# Reshaping a minibinder against 6-carboxy-5,6,7,8-tetrahydropterin synthase

The target was bacterial 6-carboxy-5,6,7,8-tetrahydropterin synthase.

Target sequence: MIIYQHFTFDAAHFLPHVPEGHKCRNLHGHTYHLTLYITGDVLEQEGWILDFSDLKAIVAPVIGMLDHTLLNNIEGLENPTAELLATWIWKKVKPLLPGLKKIELKETPSSGVIYEGE

Starting minibinder: SRELIRKLARLAERAAEAGDREGTEIALELLAFIIKKKREGEDLSADELMDLFFAEHPEWRAKFEKYMQ

The predicted pose of the binder on its target:
């Protein structure tokens, strides 16, 4: 059984290591779409893996660190590609949600990263 | 307990909204510690858990106590 929860956050970034002349070297922003996929035992009394309201409350601080920020100013996100941002999010969330199985991070409606941890 | 986890999550969220990076980090680390101890089956009070955590992070205690007030 896998449950999922969607989040959004708005952030600006630039990619300092892309080739000279590349547009992503300039400051720009995205609305990121983050989906967390969580496994666990279905609790016998409640009938859920966890309460979605608890899940949202636990993750809200991590979203708050990212939302309305310049990602490059965050320690560990000096080169904030989608792949490195996904890894950073995993490291913050996994200790809070040990059942975290996968994350999906989209920079646009059509492009993103799936990360399943290492 | 569930109540402690929700309270700490709210404290972490308020620190993040205030732009307090260090306060947010301390609150998230404490929250992760409590979640880990609960999963390991520890039956410690909230005060005992916080004392155990801050014994390993004594420099963080004063910063965190500002958010408890």
């Amino acid at each position: 059984m896998i449950i999922y929860q969607h989040f959004t956050f708005d952030a600006a970034h630039f990619l300092p290591h892309v080739p000279e002349g590349h547009k992503c070297r300039n400051l720009h922003g995205h609305t990121y779409h983050l989906t967390l996929y969580i496994t666990g035992d279905v609790l016998e009394q409640e009938g859920w893996i966890l309460d979605f309201s608890d899940l949202k409350a636990i993750v809200a601080p991590v979203i708050g660190m990212l939302d309305h920020t310049l990602l490059n100013n965050i320690e560990g996100l000096e080169n904030p590609t989608a792949e490195l941002l996904a890894t950073w999010i995993w490291k913050k969330v996994k200790p809070l949600l040990p059942g975290l199985k996968k994350i999906e991070l989209k920079e646009t409606p059509s492009s993103g990263v799936i990360y399943e941890g290492e | 307990s569930r109540e402690l986890i929700r309270k700490l999550a709210r404290l972490a969220e308020r620190a993040a909204e205030a732009g307090d990076r260090e306060g947010t980090e301390i609150a998230l680390e404490l929250l992760a510690f409590i979640i880990k101890k609960k999963r390991e089956g520890e039956d410690l009070s909230a005060d005992e858990l916080m004392d155990l955590f801050f014994a390993e992070h004594p420099e963080w205690r004063a910063k965190f106590e500002k958010y408890m007030q």

Every structure and binding outcome here came from prediction, not measurement.

## The second helix and its neighbors

The first variant was R21H/E25D/I34V/K36R. Binder R21 had formed a salt bridge with target E75, while the other positions had no lasting contact. The calculation favored this variant, making it the incumbent. H21 lay against target M65 and I74, and D25 paired with target K92. Either gain could have helped.

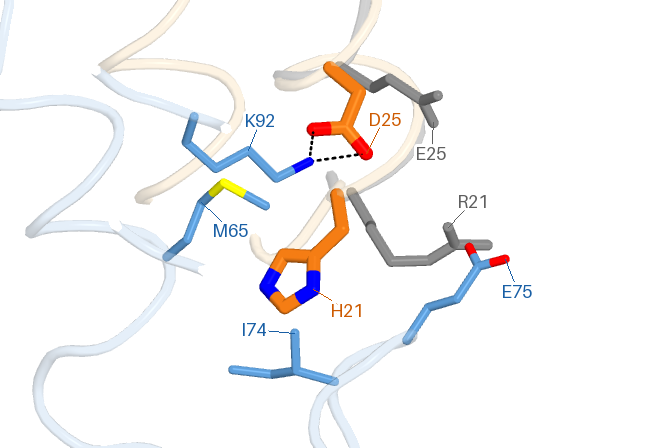
R21H/E25D near target M65, I74, E75 and K92, with old side chains gray, new ones orange and target residues blue. Only one of the repeated predictions is pictured each time, with dashes for its possible hydrogen bonds; a bond that most other predictions lack is treated as absent in the text.

R2S/R6S/L31P/R39Y replaced both arginines that paired with target D54, along with residues touching target L96 and P98. It was predicted to destabilize the complex severely. S2 and Y39 made hydrogen bonds to target D51 and D54, but the arginine salt bridges vanished, and proline probably strained the second helix.

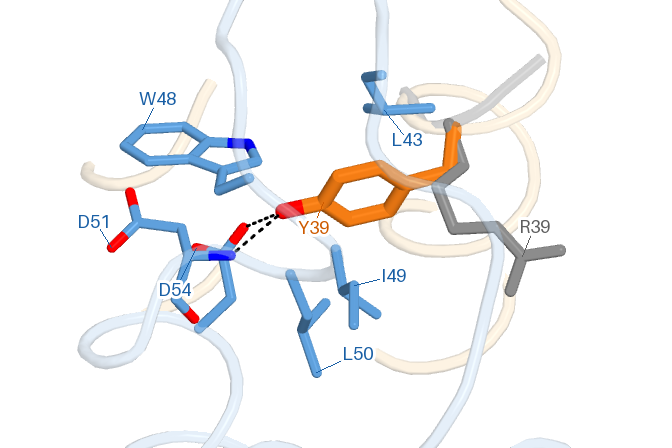
R39Y near target L43, L50, D51 and D54, with the old binder laid onto the new pose.

L11Q/E17Q/R61K involved only residues without stable target contacts. Affinity was expected to stay about the same, so the incumbent remained. The replacements made no lasting contacts either.

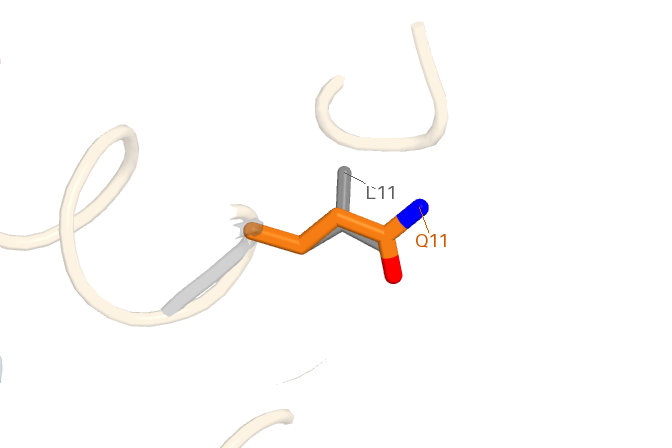
L11Q, with no target residue close enough to draw.

## Around target P61

In A9E/L28H/A32H, binder A9 had grazed target A57, I58 and P61, L28 had rested on target P61, and A32 on target P95. The calculation strongly disfavored the variant and found no reliable binding arrangement. Polar groups may have suited this greasy surface poorly.

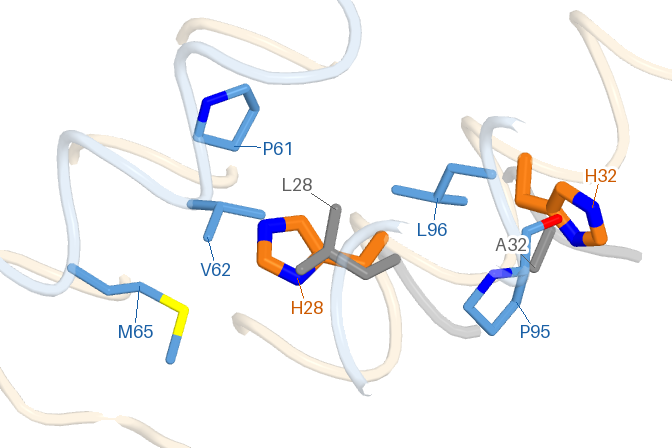
L28H/A32H near target P61, V62, M65, P95 and L96.

R2D/D25E/L28A altered the salt bridges to target D51, D54 and K92, plus the leucine on target P61. A large drop in affinity was expected. The binder shifted, D2 and E25 lacked partners, and A28 met target L96. Aspartate at position 2 plausibly repelled the target's aspartates.

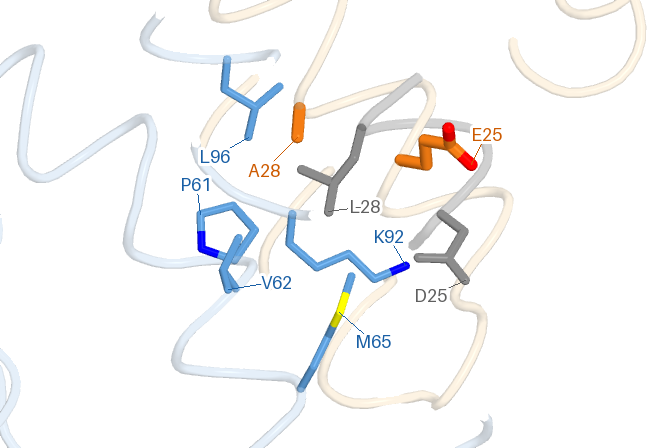
L28A/D25E near target P61, V62, M65, K92 and L96.

## The polar edges

H21K/T24V/D25E/R36K changed both residues touching target M65, the partner of target K92, and a noncontacting arginine. This was disfavored by the calculation. V24 still touched target M65, but K21 only brushed target N73 and E25 made no salt bridge. Those losses likely contributed.

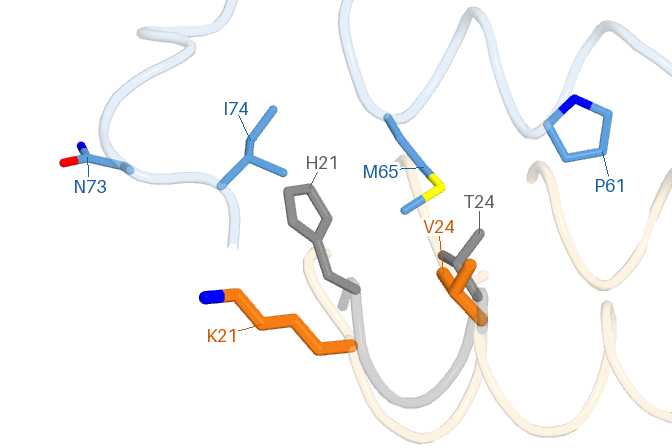
H21K/T24V near target P61, M65, N73 and I74.

Next came R6Y/E13Q/D25Y/I35V. Binder R6 had engaged target S53, D54 and A57, while E13, D25 and I35 had met target P61, K92 and L96/P98, respectively. The prediction was a much less stable complex. Y6 hydrogen-bonded to target S53 and D54, but neither tyrosine could form a salt bridge, and the shorter V35 hardly reached its neighbors.

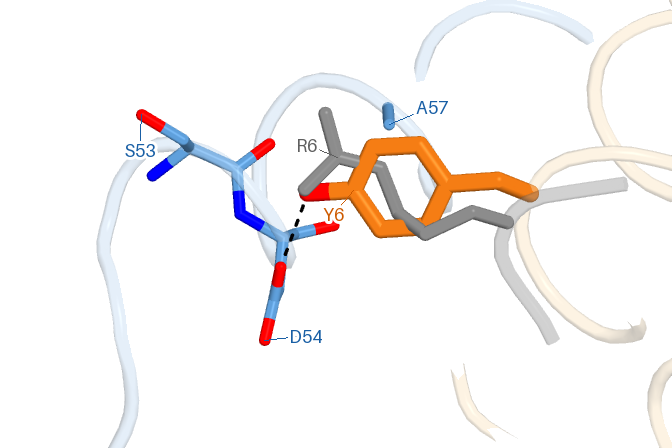
R6Y near target S53, D54 and A57.

R6H/L28R/A32Y replaced residues contacting target D54, P61 and P95. It was heavily disfavored by the calculation. The binder docked differently, with H6 on target P61, R28 on target L96 and P98, and Y32 on target I58. The original fit probably could not absorb the added charge and bulk.

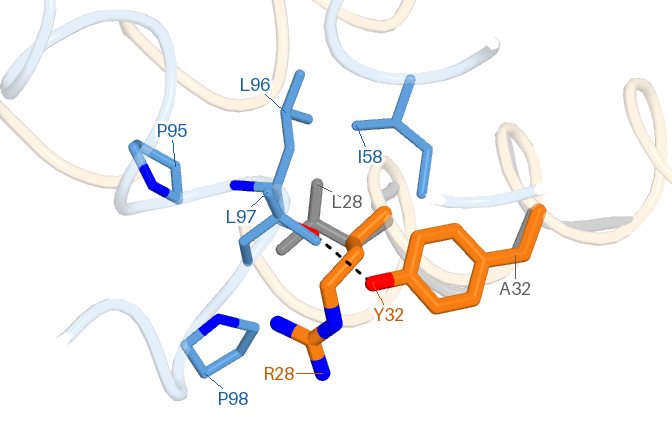
L28R/A32Y near target I58, P95, L96 and P98, with the old binder laid onto the new pose.

H21R/D25E/I35S acted on contacts with target M65/I74, K92 and L96/P98. Affinity was expected to fall sharply. R21 hydrogen-bonded to the backbone of target N73, and this time E25 kept the salt bridge. S35 scarcely reached target L96, suggesting that lost nonpolar contact, here and at position 21, mattered more.

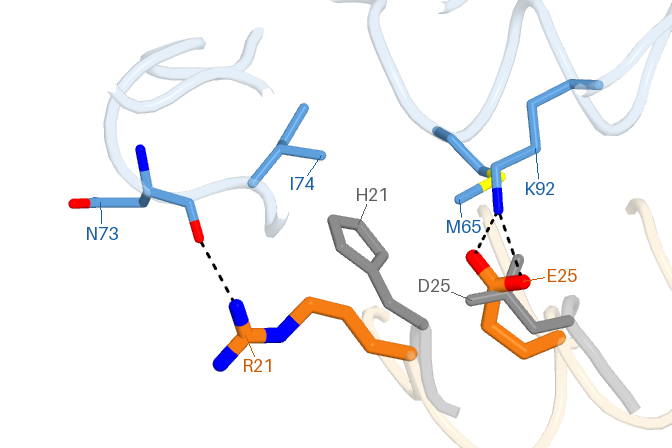
H21R/D25E near target M65, N73, I74 and K92.

## The alanines facing the target

R2A/A9W/H21V/A32M changed the partners of target D51/D54 and M65/I74, and the alanines beside target A57 and P95. The calculation disfavored it by a wide margin. No dependable pose emerged, perhaps because tryptophan and methionine crowded the interface.

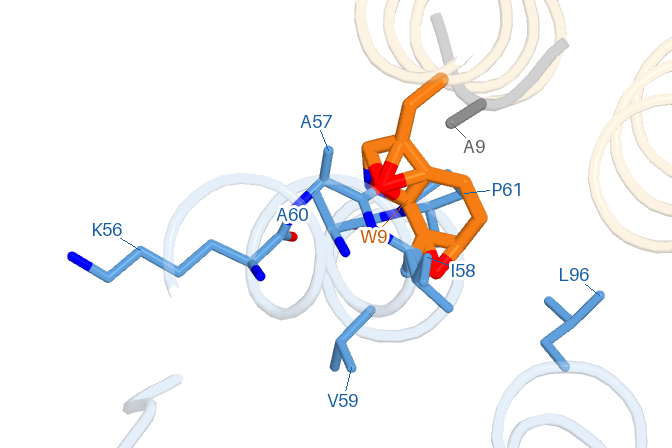
A9W near target A57, I58, A60 and P61.

With A16Y/L28R/L31I/A32V, the old residues had touched target G64, P61, L96 and P95, in that order. Substantial destabilization of the complex was predicted. In a different docking arrangement, Y16 lay on target K94 and P95, and R28 again reached target L96 and P98. I31 and V32 made only glancing contact. Tyrosine may have been too large for the close approach to target G64.

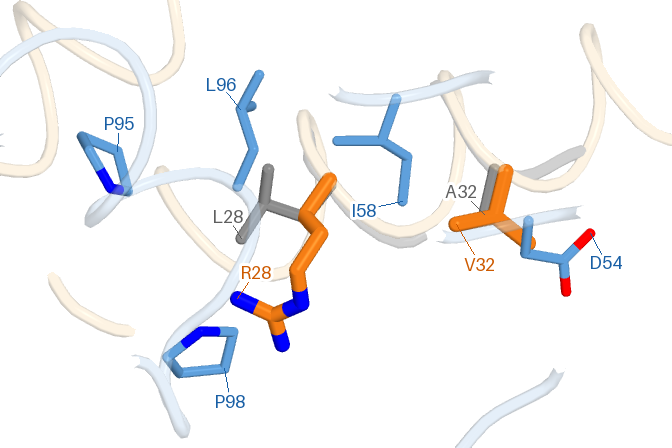
L28R/A32V near target D54, I58, P95, L96 and P98, with the old binder laid onto the new pose.

A9I/A16H/R39Y enlarged the alanines by target A57 and G64 and replaced the arginine on target P98. It was expected to reduce affinity greatly. Y39 kept that contact, but the binder slid: I9 met target D54 and I58, H16 met target A60 and P61, and binder R2 lost its original salt bridges. The added bulk likely displaced the first helix.

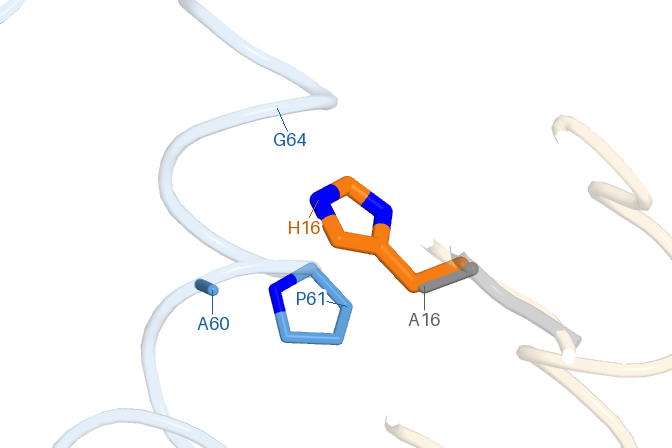
A16H near target A60, P61 and G64, with the old binder laid onto the new pose.

## Along both contact helices

In S1D/E13A/I26V/R39Q, only E13 and R39 had held contacts, with target P61 and P98. The variant was predicted to destabilize the complex. A13 and Q39 preserved both, so the contacts did not explain the result.

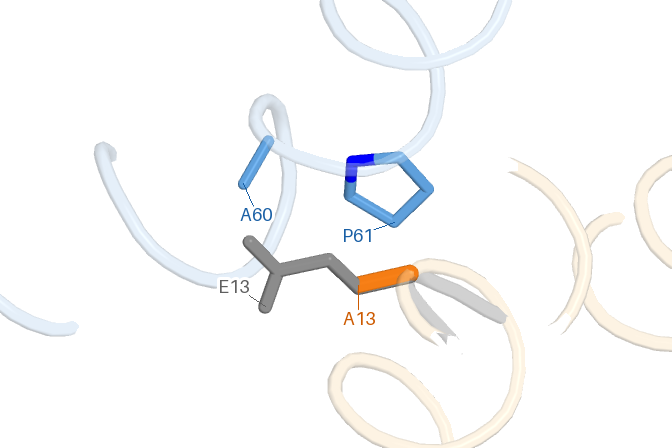
E13A near target A60 and P61.

E13I/A16W/D25R/I35Y replaced residues against target P61, G64, K92 and L96/P98. The calculation came out strongly against it and could not place the binder with confidence. Crowding by the aromatic rings and repulsion between R25 and target K92 were both plausible.

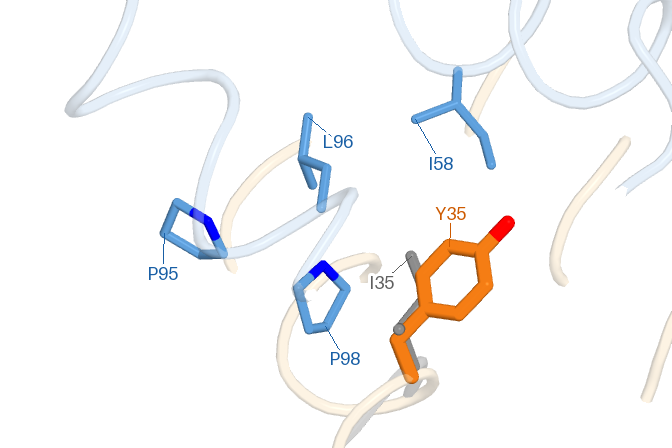
I35Y near target I58, P95, L96 and P98, with the variant laid onto the earlier design's pose.

H21S/L28F/I35M changed contacts with target M65/I74, P61 and L96/P98. A major loss of affinity was expected. F28 spread across target P61, V62, M65 and L96, yet S21 left target M65, M35 moved to target I58, and binder A16 and A32 lost their contacts. The ring may have propped the surfaces apart.

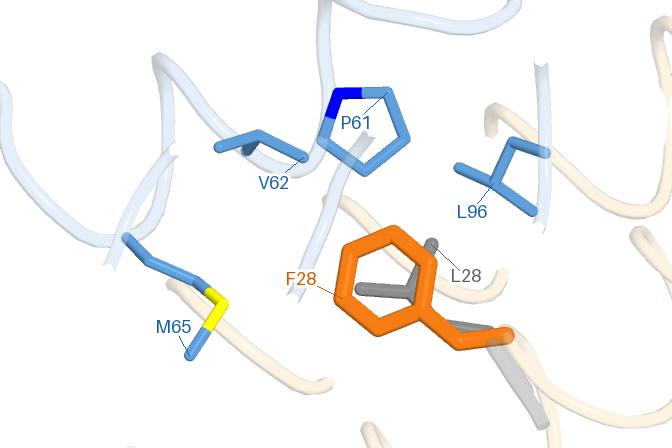
L28F near target P61, V62, M65 and L96.

A9F/A16T/H21P altered the residues beside target A57, G64 and M65. It was predicted to be highly destabilizing to the complex, and its placement was uncertain. Bulk at the alanine sites or proline in the second helix could have been responsible.

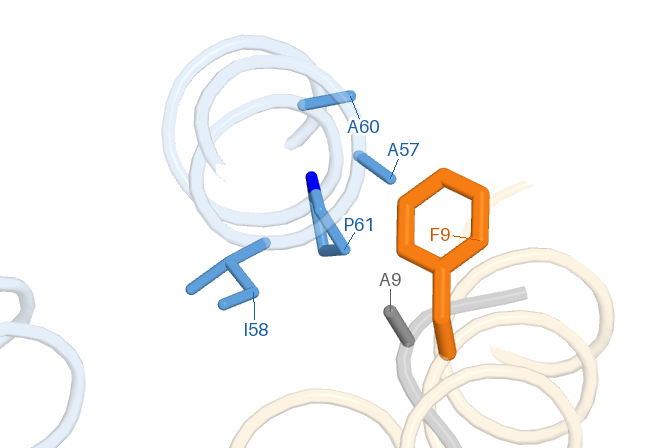
A9F near target A57, I58, A60 and P61.

E13A/A27G/D47R changed the glutamate on target P61 and two noncontacting residues. This variant was expected to enhance affinity and became the incumbent. A13 still touched target P61, and binder L28 gained target V62, although H21 lost target I74. The helices may have settled more snugly, but E13A had also appeared in a disfavored variant, so no single change earned the credit.

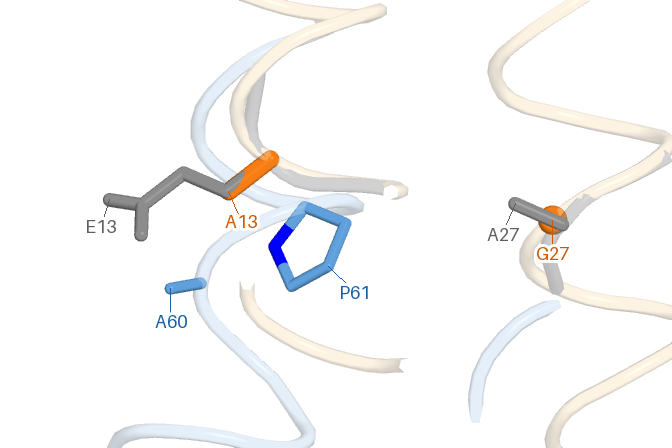
E13A/A27G near target A60 and P61.

## The nonpolar center

A9K/A16K/H21W/L28I was built on that new incumbent, whose residues here lay by target A57, P61/G64, M65 and P61/V62. The calculation disfavored it strongly and gave no trustworthy pose. Long, charged lysines probably fitted badly where alanines had sat.

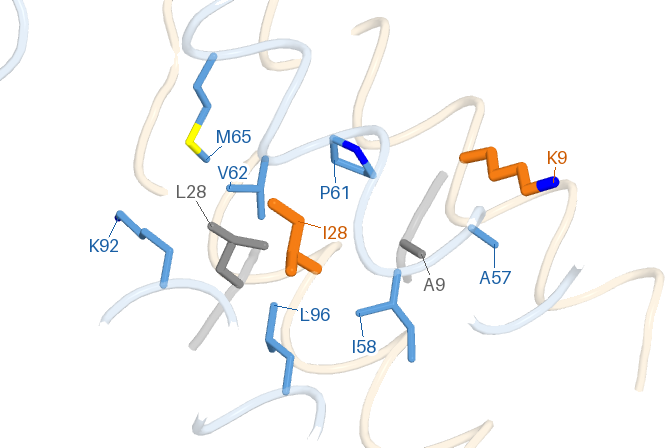
L28I/A9K near target A57, I58, P61, V62, M65, K92 and L96.

R6H/H21Y/L28I/L31A replaced the partners of target S53/D54, M65, P61/V62 and L96. Much weaker affinity was expected. Y21 reached target M65 and T69, and I28 added target L96. However, H6 lost the salt bridge and hydrogen bond, and A31 only skimmed target L96, losses that likely outweighed the gains.

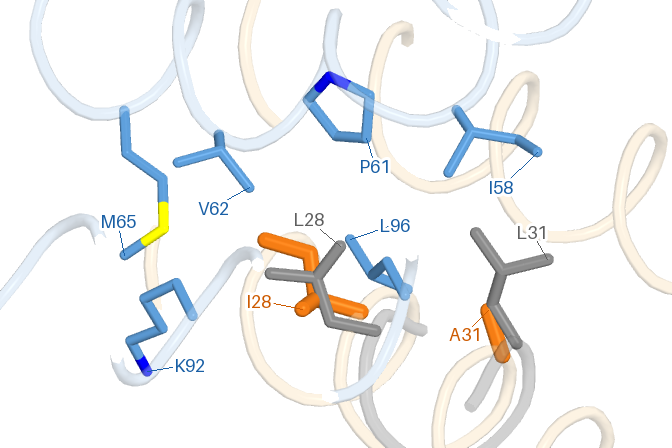
L28I/L31A near target I58, P61, V62, M65, K92 and L96.

## What the predictions favor

The best design carried R21H/E25D/I34V/K36R and E13A/A27G/D47R. The calculation strongly favored it over the start and modelled its interface confidently.

Final minibinder: SRELIRKLARLAARAAEAGDHEGTDIGLELLAFVIRKKREGEDLSARELMDLFFAEHPEWRAKFEKYMQ

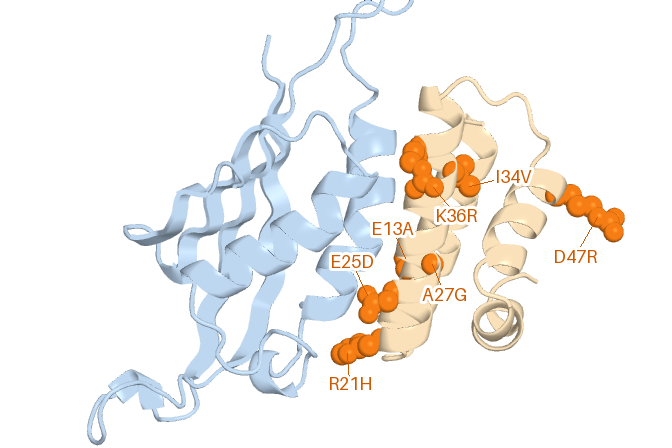
The final complex, with the target pale blue, the binder pale orange and side chains that differ from the start as orange spheres.

Because changes always came in groups, these preferences are inferences. The predictions favor a nonpolar center: binder I5 on target I58, L28 on target P61 and V62, and L31 and I35 on target L96. Alanines at binder positions 9, 12, 13, 16 and 32 appear to allow a close fit, with H21 and T24 covering target M65 and R39 resting on target P98.

At the edges, they favor complementary charges: binder R2 and R6 against the target's D51/D54 patch, and D25 against target K92. Glutamate held that last pairing less consistently.

The changes to avoid are larger side chains at binder positions 9, 16 and 32, polar residues at 28, shorter ones at 31 and 35, proline in the second helix, and removal of the edge charges. New contacts did not rescue variants that gave up the existing fit.